Client: An arginine on one of the target's helices sits beside both the first and last helices of my minibinder. The target is a sulfite reductase from Paracoccaceae, possibly just one domain of it.

Target sequence: MKRRFHPSVVTANDLFEGHPVWRTAEGRWSATIREAEVLNTPEAAEARLAEAAAEAGQVVGPYLAEVATTPRGPAPLHFREVFRVRGPARPQPDSHDQRPGD

Starting binder: SLAEPLKDFFAALAAVSQAGPEGLRGAIKEALDKLDAVKAADKKIAADLSPTLDKAKKTLNAGIENEENLNKMGDYLYELEVKSVRWYHKVISQ

Predicted complex (target, then binder):
């Protein structure tokens, strides 16, 4: 019995700022998962992931993340992706603005 | 080369199971192993990442069923992810 494909989005991290990003249908990287292209077949998902992986110099570590479908767009389905979408529970200047050590 | 250990560390943070603290424990354990390679290559980068990873381990051990601890875990994992990517960019830009 074959495992069924679950709707997914391509996600990665911005190479320059490090925060999570999601790939739109137009081939852009958005900081908002709600703008992500939902991929409903393994063929579409594989093609979009391959496109993202071939782009040099923009993102790190593109992969497929499963999503729930909502009236307001895709939402994270699994624990780790919830943390990536939510971001810091509360903005704090030191944790948001601090650079990696000098 | 420092770029590969950092990419491995980021990949370890990115590789989580779909469920529960069991997947997080595995990811954190692998991240600690990869941090040793980063430390061997550059102690400054490892020193920047270690305190937050240690906090994530403590929070997981204390339990993430608690909403406060779940939020802390989310903040720590987010910080580690962002920091490791920023360090990676700095390393490959040199």
């Amino acid at each position: 019995m074959k495992r069924r494909f679950h709707p997914s989005v391509v996600t990665a991290n911005d190479l320059f700022e490090g925060h999570p990003v999601w790939r739109t249908a137009e081939g852009r990287w958005s900081a908002t998962i709600r703008e992500a292209e939902v991929l409903n077949t393994p063929e579409a998902a594989e093609a979009r992931l391959a496109e993202a992986a071939a782009e040099a110099g923009q993102v790190v570590g593109p992969y497929l993340a499963e999503v729930a479908t909502t009236p307001r767009g895709p939402a994270p389905l699994h624990f780790r992706e919830v943390f990536r979408v939510r971001g810091p529970a509360r903005p704090q200047p030191d944790s948001h603005d601090q650079r990696p050590g000098d | 080369s420092l770029a590969e250990p950092l990419k491995d560390f980021f990949a370890a943070l990115a590789a989580v199971s779909q469920a529960g603290p069991e997947g997080l424990r595995g990811a954190i354990k692998e991240a600690l192993d990869k941090l040793d390679a980063v430390k061997a290559a550059d102690k400054k980068i490892a020193a920047d990442l270690s305190p937050t990873l240690d906090k994530a381990k403590k929070t997981l051990n204390a339990g993430i069923e608690n909403e406060e601890n779940l939020n802390k875990m989310g903040d720590y994992l987010y910080e580690l992810e962002v920091k490791s990517v920023r360090w990676y960019h700095k390393v490959i830009s040199q």

Consultant: That is the target's Arg80, which meets binder Leu13, Val16 and Glu81. The binder's fourth helix supplies most of the starting interface, running from target Phe83 and Arg86 across to Leu15 and Phe16. Every structure and outcome here is a computational estimate, and none has been measured. Each candidate is compared with the baseline, the best design so far.

Client: What happens with proline 5 to lysine and lysine 43 to proline in the binder?

Consultant: The modelled interface improves, and both mutations enter the baseline. Neither position, in the first and third helices respectively, holds a steady target contact before or after. An effect on the binder's own fold is possible, but the contacts offer no explanation.

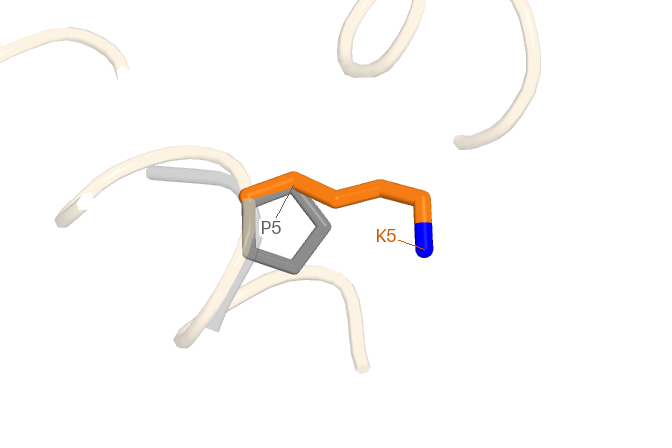
Proline 5 to lysine, with the old side chain gray and the new one orange; target residues, blue in these close-ups, are too distant to appear. These views use one predicted model apiece and draw its polar contacts as dashes; the discussion ignores those that don't recur across predictions.

Client: How about phenylalanine 10 to tyrosine with arginine 86 to lysine?

Consultant: Predicted binding is about the same, so the baseline stays. In the first helix, Tyr10 keeps the ring's contacts with target Asn13 and Val60, reaches Gly61, and hydrogen-bonds to Asn13 and the Val60 backbone. Binder Lys86 rests against target Glu17 as the arginine does. The new bonds may only repay the cost of taking a hydroxyl out of water.

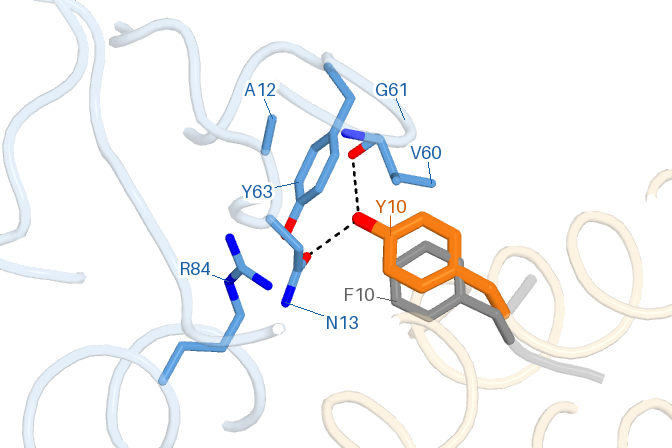
Phenylalanine 10 to tyrosine, near target Asn13, Val60 and Gly61.

Client: And the binder's glutamate 81 to aspartate?

Consultant: That candidate is predicted to bind far more weakly. From the fourth helix, Glu81 hydrogen-bonds to target Asn13, lies against Asn13 and Arg84, and forms a salt bridge with Arg84. Aspartate pairs with Arg80 and Arg84 but loses Asn13, while binder Leu77 leaves target Phe83. Since the charge is unchanged, I infer that glutamate's extra reach matters.

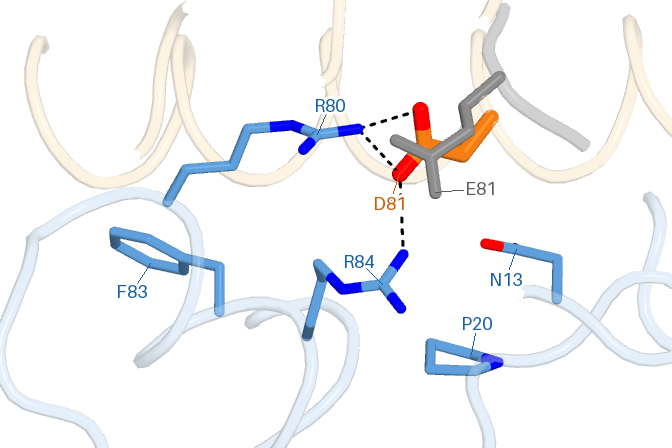
Glutamate 81 to aspartate, among target Asn13, Arg80 and Arg84.

Client: What about aspartate 75 to tryptophan plus glutamate 81 to tyrosine?

Consultant: The modelled interface deteriorates sharply. In the baseline, binder Asp75 pairs with target Arg86 and bonds to the Ala89 backbone, while Glu81 engages Asn13 and Arg84. With bulky aromatics replacing both acids, the prediction finds no reliable placement for the binder, so I cannot describe new contacts. Losing Glu81 is a plausible cause, though the pair does not isolate it.

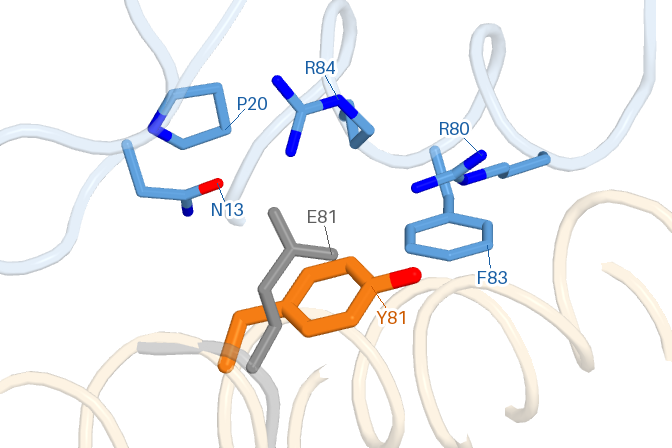
Glutamate 81 to tyrosine, laid onto the earlier pose near target Asn13, Arg80 and Arg84.

Client: What does valine 16 to glutamate do in the first helix?

Consultant: It is expected to make little difference and is not kept. Val16 leans against target Arg80, whereas the glutamate finds no lasting partner, and binder Leu77 loses target Phe83. Placing an acid near an arginine does not guarantee a salt bridge.

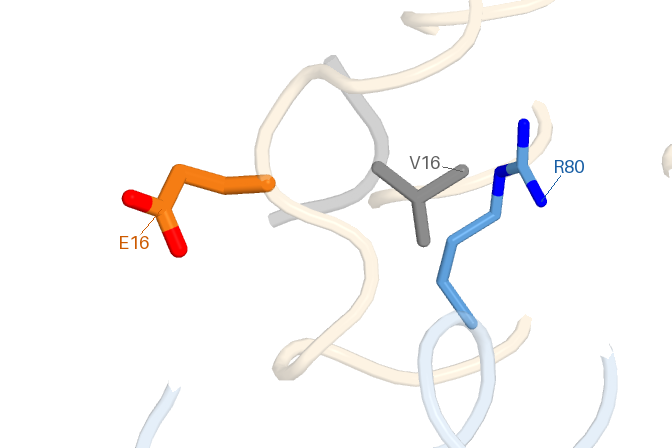
Valine 16 to glutamate, beside target Arg80.

Client: Suppose the binder takes tyrosine 78 to histidine and arginine 86 to lysine.

Consultant: Together they are expected to hurt badly. Tyr78, in the fourth helix, covers target Pro20, Gly87 and Pro88; histidine retains only Pro88. Lys86 still meets target Glu17, but binder Glu81 no longer nestles against Asn13. The lysine is tolerated alongside Tyr10, which casts suspicion on histidine, perhaps for its polar ring, without proving it responsible.

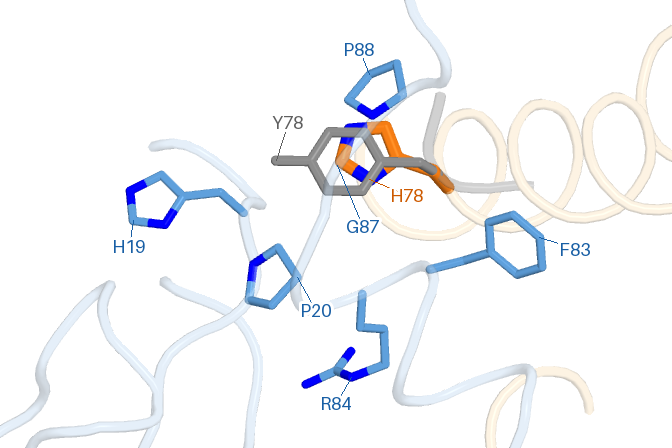
Tyrosine 78 to histidine, near target Pro20, Gly87 and Pro88.

Client: And leucine 77 to methionine with valine 85 to serine, both in the fourth helix?

Consultant: Predicted binding is much weaker. Leu77 touches target Phe83, and methionine gives that up. Val85 fits among target Asn13, Leu15, Gly18 and Val60; serine keeps Gly18 and hydrogen-bonds to the backbones of Asp14 and Leu15. Binder Glu81 also loses its close fit with Asn13. The new bonds apparently cannot replace the nonpolar contact, although either mutation could be responsible.

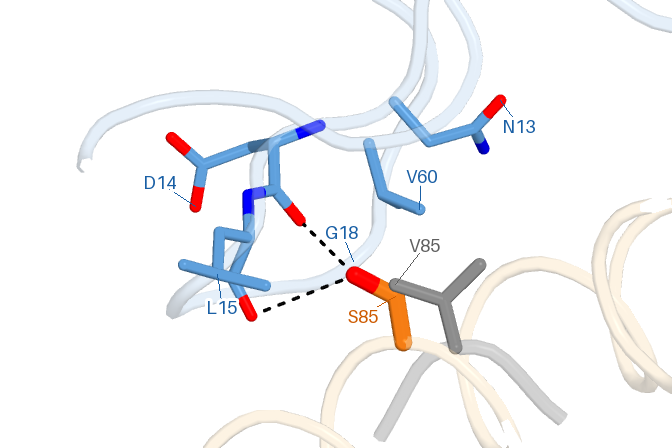
Valine 85 to serine, surrounded by target Asn13, Asp14, Leu15, Gly18 and Val60.

Client: How do lysine 7 to leucine and glutamate 67 to lysine fare?

Consultant: This candidate is predicted to bind more tightly and becomes the baseline. In the first helix, Lys7 has no steady partner, while leucine just grazes target Val60. Position 67, in the fourth helix, makes no stable contact either way. A little more nonpolar surface near Val60 could help, but such thin evidence credits neither mutation.

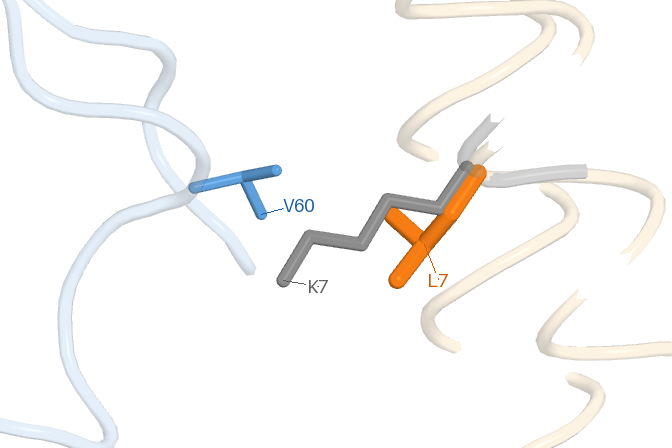
Lysine 7 to leucine, near target Val60.

Client: What about alanine 14 to serine?

Consultant: The modelled interface is essentially level, so alanine stays. Both of these small side chains only brush target Arg80 from the first helix. Binder Ser17 gains contact with Arg80, to no evident advantage.

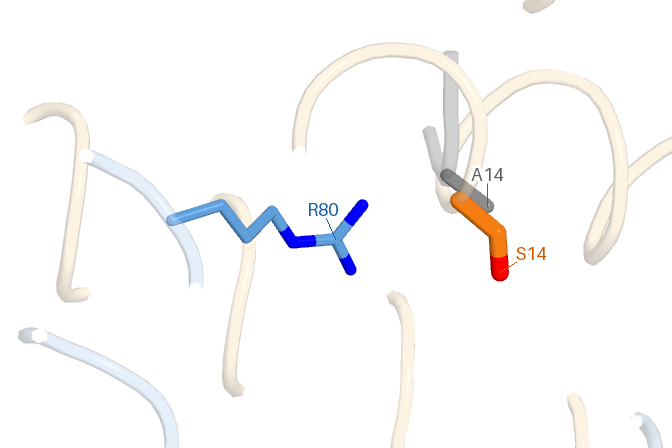
Alanine 14 to serine, beside target Arg80.

Client: And glycine 23 to glutamate, in the second helix?

Consultant: The modelled interface improves greatly, and Glu23 joins the baseline. Neither residue has a steady target contact, yet the interface shifts. Binder Leu13 gains a backbone hydrogen bond and close contact with target Arg80, and Ala14 reaches target Tyr63. Meanwhile, binder Phe10 leaves Asn13, Asn71 loses its bond to target Arg86, and Glu81 lies less snugly against Arg84. Glutamate favors a helix more than glycine does, so it may steady the binder and reseat its first helix.

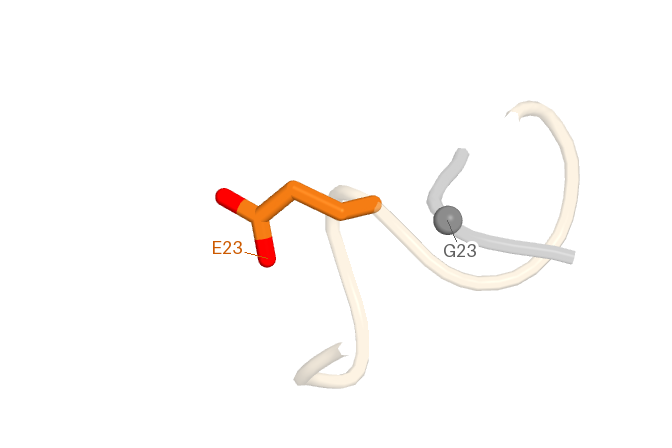
Glycine 23 to glutamate, with the old binder laid onto the new pose and no target residue near enough to draw.

Client: What happens with aspartate 75 to lysine?

Consultant: Predicted binding hardly moves, and the baseline stands. Binder Asp75 now touches target Phe83 and Ala89 and forms a salt bridge with target Arg86. Lysine merely skims Phe83, while binder Met73 picks up Phe79. Tolerating a charge reversal suggests that this bridge contributes little, or that the new contact compensates.

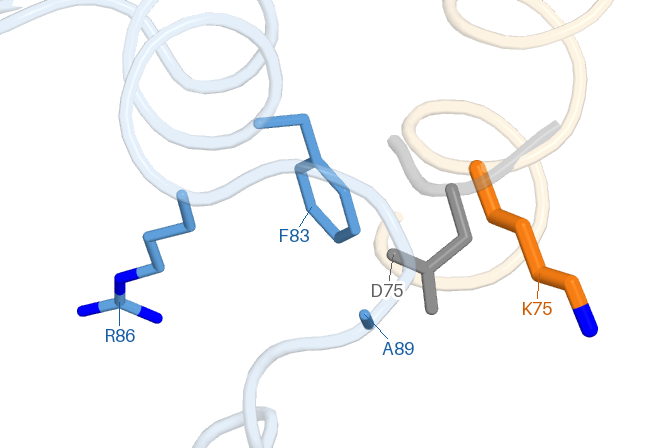
Aspartate 75 to lysine, near target Phe83, Arg86 and Ala89.

Client: And aspartate 75 to valine?

Consultant: It is expected neither to help nor to hurt, and is not adopted. Valine keeps target Phe83 but gives up Ala89 and the Arg86 salt bridge. That is further evidence that the position needs no acid.

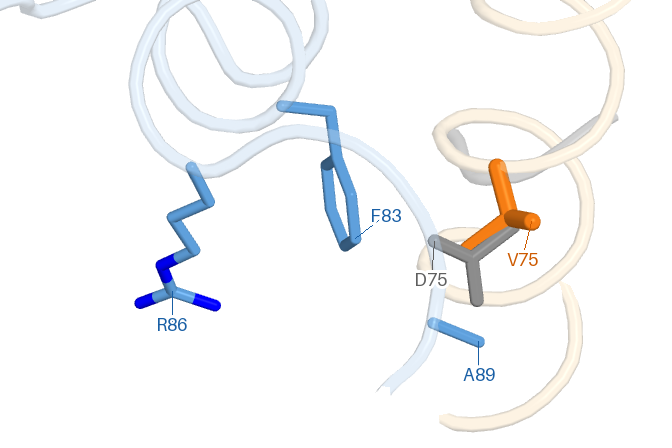
Aspartate 75 to valine, near target Phe83, Arg86 and Ala89.

Client: What does tyrosine 78 to alanine do?

Consultant: The modelled interface comes out about even, so tyrosine remains. Its ring spans target Pro20, Arg84, Gly87 and Pro88, while alanine reaches only Pro88. Lost coverage alone therefore seems a poor explanation for the histidine candidate. Histidine itself, its pairing with Lys86, or the different baseline could account for the contrast.

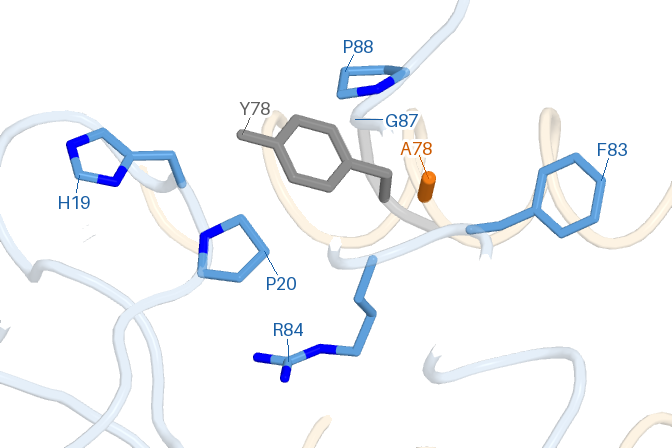
Tyrosine 78 to alanine, facing target Pro20, Arg84, Gly87 and Pro88.

Client: How about leucine 13 to tryptophan?

Consultant: That is expected to hurt, and leucine stays. Binder Leu13 lies against target Arg80 and hydrogen-bonds to it through the backbone. Tryptophan keeps the contact but loses the bond, although binder Glu81 regains its fit against Arg84. The larger ring may hold the first helix out of bonding position.

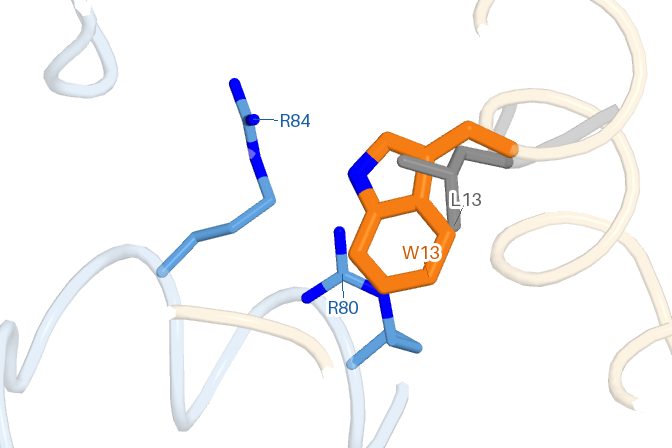
Leucine 13 to tryptophan, beside target Arg80 and Arg84.

Client: What about lysine 5 to alanine with aspartate 75 to glutamate?

Consultant: The modelled interface deteriorates severely. Binder position 5 has no steady contact either way, and Glu75 abandons target Phe83, Arg86 and Ala89. The first helix also shifts: Leu13 and Val16 lose their side-on contact with Arg80, and Val16 loses a backbone bond to target His78. Binder Phe10 gains Asn13 and Gln18 gains Tyr63, evidently without compensating.

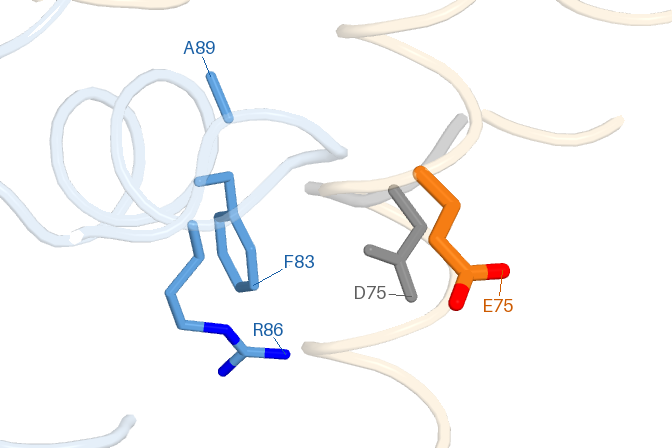
Aspartate 75 to glutamate in the double mutant, near target Phe83, Arg86 and Ala89.

Client: And aspartate 75 to glutamate alone?

Consultant: Predicted binding is about unchanged, so the baseline holds. Glutamate stays against target Phe83 while losing Ala89 and the Arg86 bridge. The previous drop thus points to Ala5 or the combination, though position 5 has no contacts to explain why.

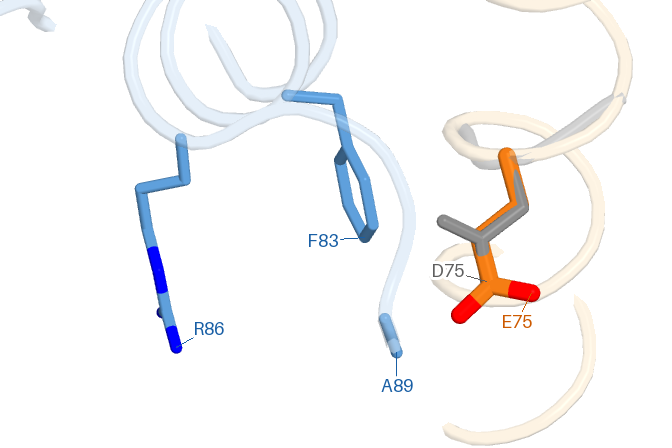
Aspartate 75 to glutamate alone, near target Phe83, Arg86 and Ala89.

Client: What happens with leucine 7 to arginine and leucine 13 to phenylalanine?

Consultant: The pair is predicted to bind much more weakly. Arg7 grazes target Val60 as leucine does. Phe13 touches Arg80 but loses the backbone bond. Binder Ser17 also loses its bond to Arg80, and Val16 and Ala19 lose their backbone bonds to His78. This echoes the tryptophan candidate, suggesting that rings suit position 13 poorly, though Arg7 may contribute.

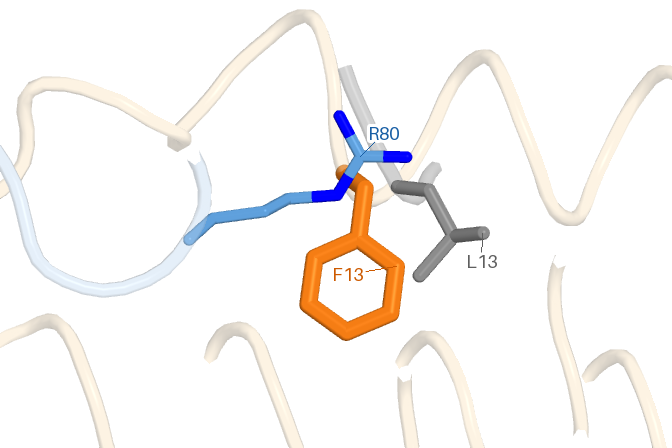
Leucine 13 to phenylalanine, beside target Arg80.

Client: Which design is best overall?

Consultant: The one carrying proline 5 to lysine, lysine 7 to leucine, glycine 23 to glutamate, lysine 43 to proline and glutamate 67 to lysine. It is predicted to bind far more tightly than the start, with a confidently modelled interface.

Final binder: SLAEKLLDFFAALAAVSQAGPEELRGAIKEALDKLDAVKAADPKIAADLSPTLDKAKKTLNAGIENKENLNKMGDYLYELEVKSVRWYHKVISQ

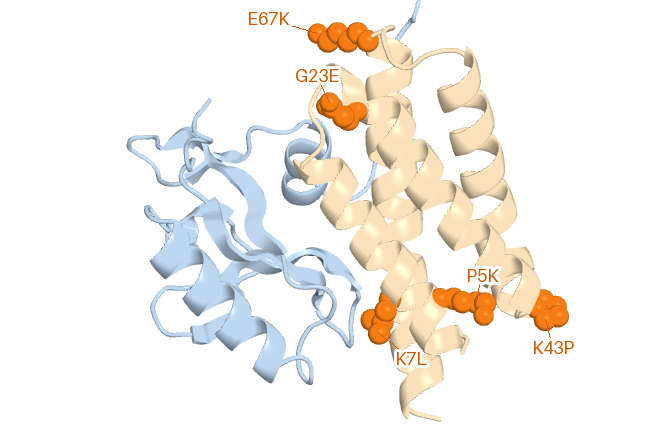
The final complex, with the target pale blue, the binder pale orange and the side chains that differ from the start as orange spheres.

Client: So what does this target want from a binder?

Consultant: The predictions favor glutamate at binder position 81, long enough to bond with target Asn13 while pairing with Arg80 and Arg84. They favor leucine at 13, in a first helix seated so that Leu13 and Ser17 bond to Arg80, and the backbones of Val16 and Ala19 bond to His78.

The best model also covers target Leu15, Phe16 and Val60 with binder Phe10, Val85, Tyr88, His89 and Ile92, and target Phe79 with Leu24, Ile28 and Leu70. That suggests nonpolar or aromatic side chains there, though most are untested. Binder position 75 tolerates varied single mutations, and 78 accepts alanine. Away from the interface, the predictions favor keeping Glu23 and probably Lys5.

They argue against shortening Glu81 or putting a large ring at 13. Ser85 with Met77, His78 with Lys86, and Tyr81 with Trp75 are also disfavored, with the evidence applying to each pair as a whole.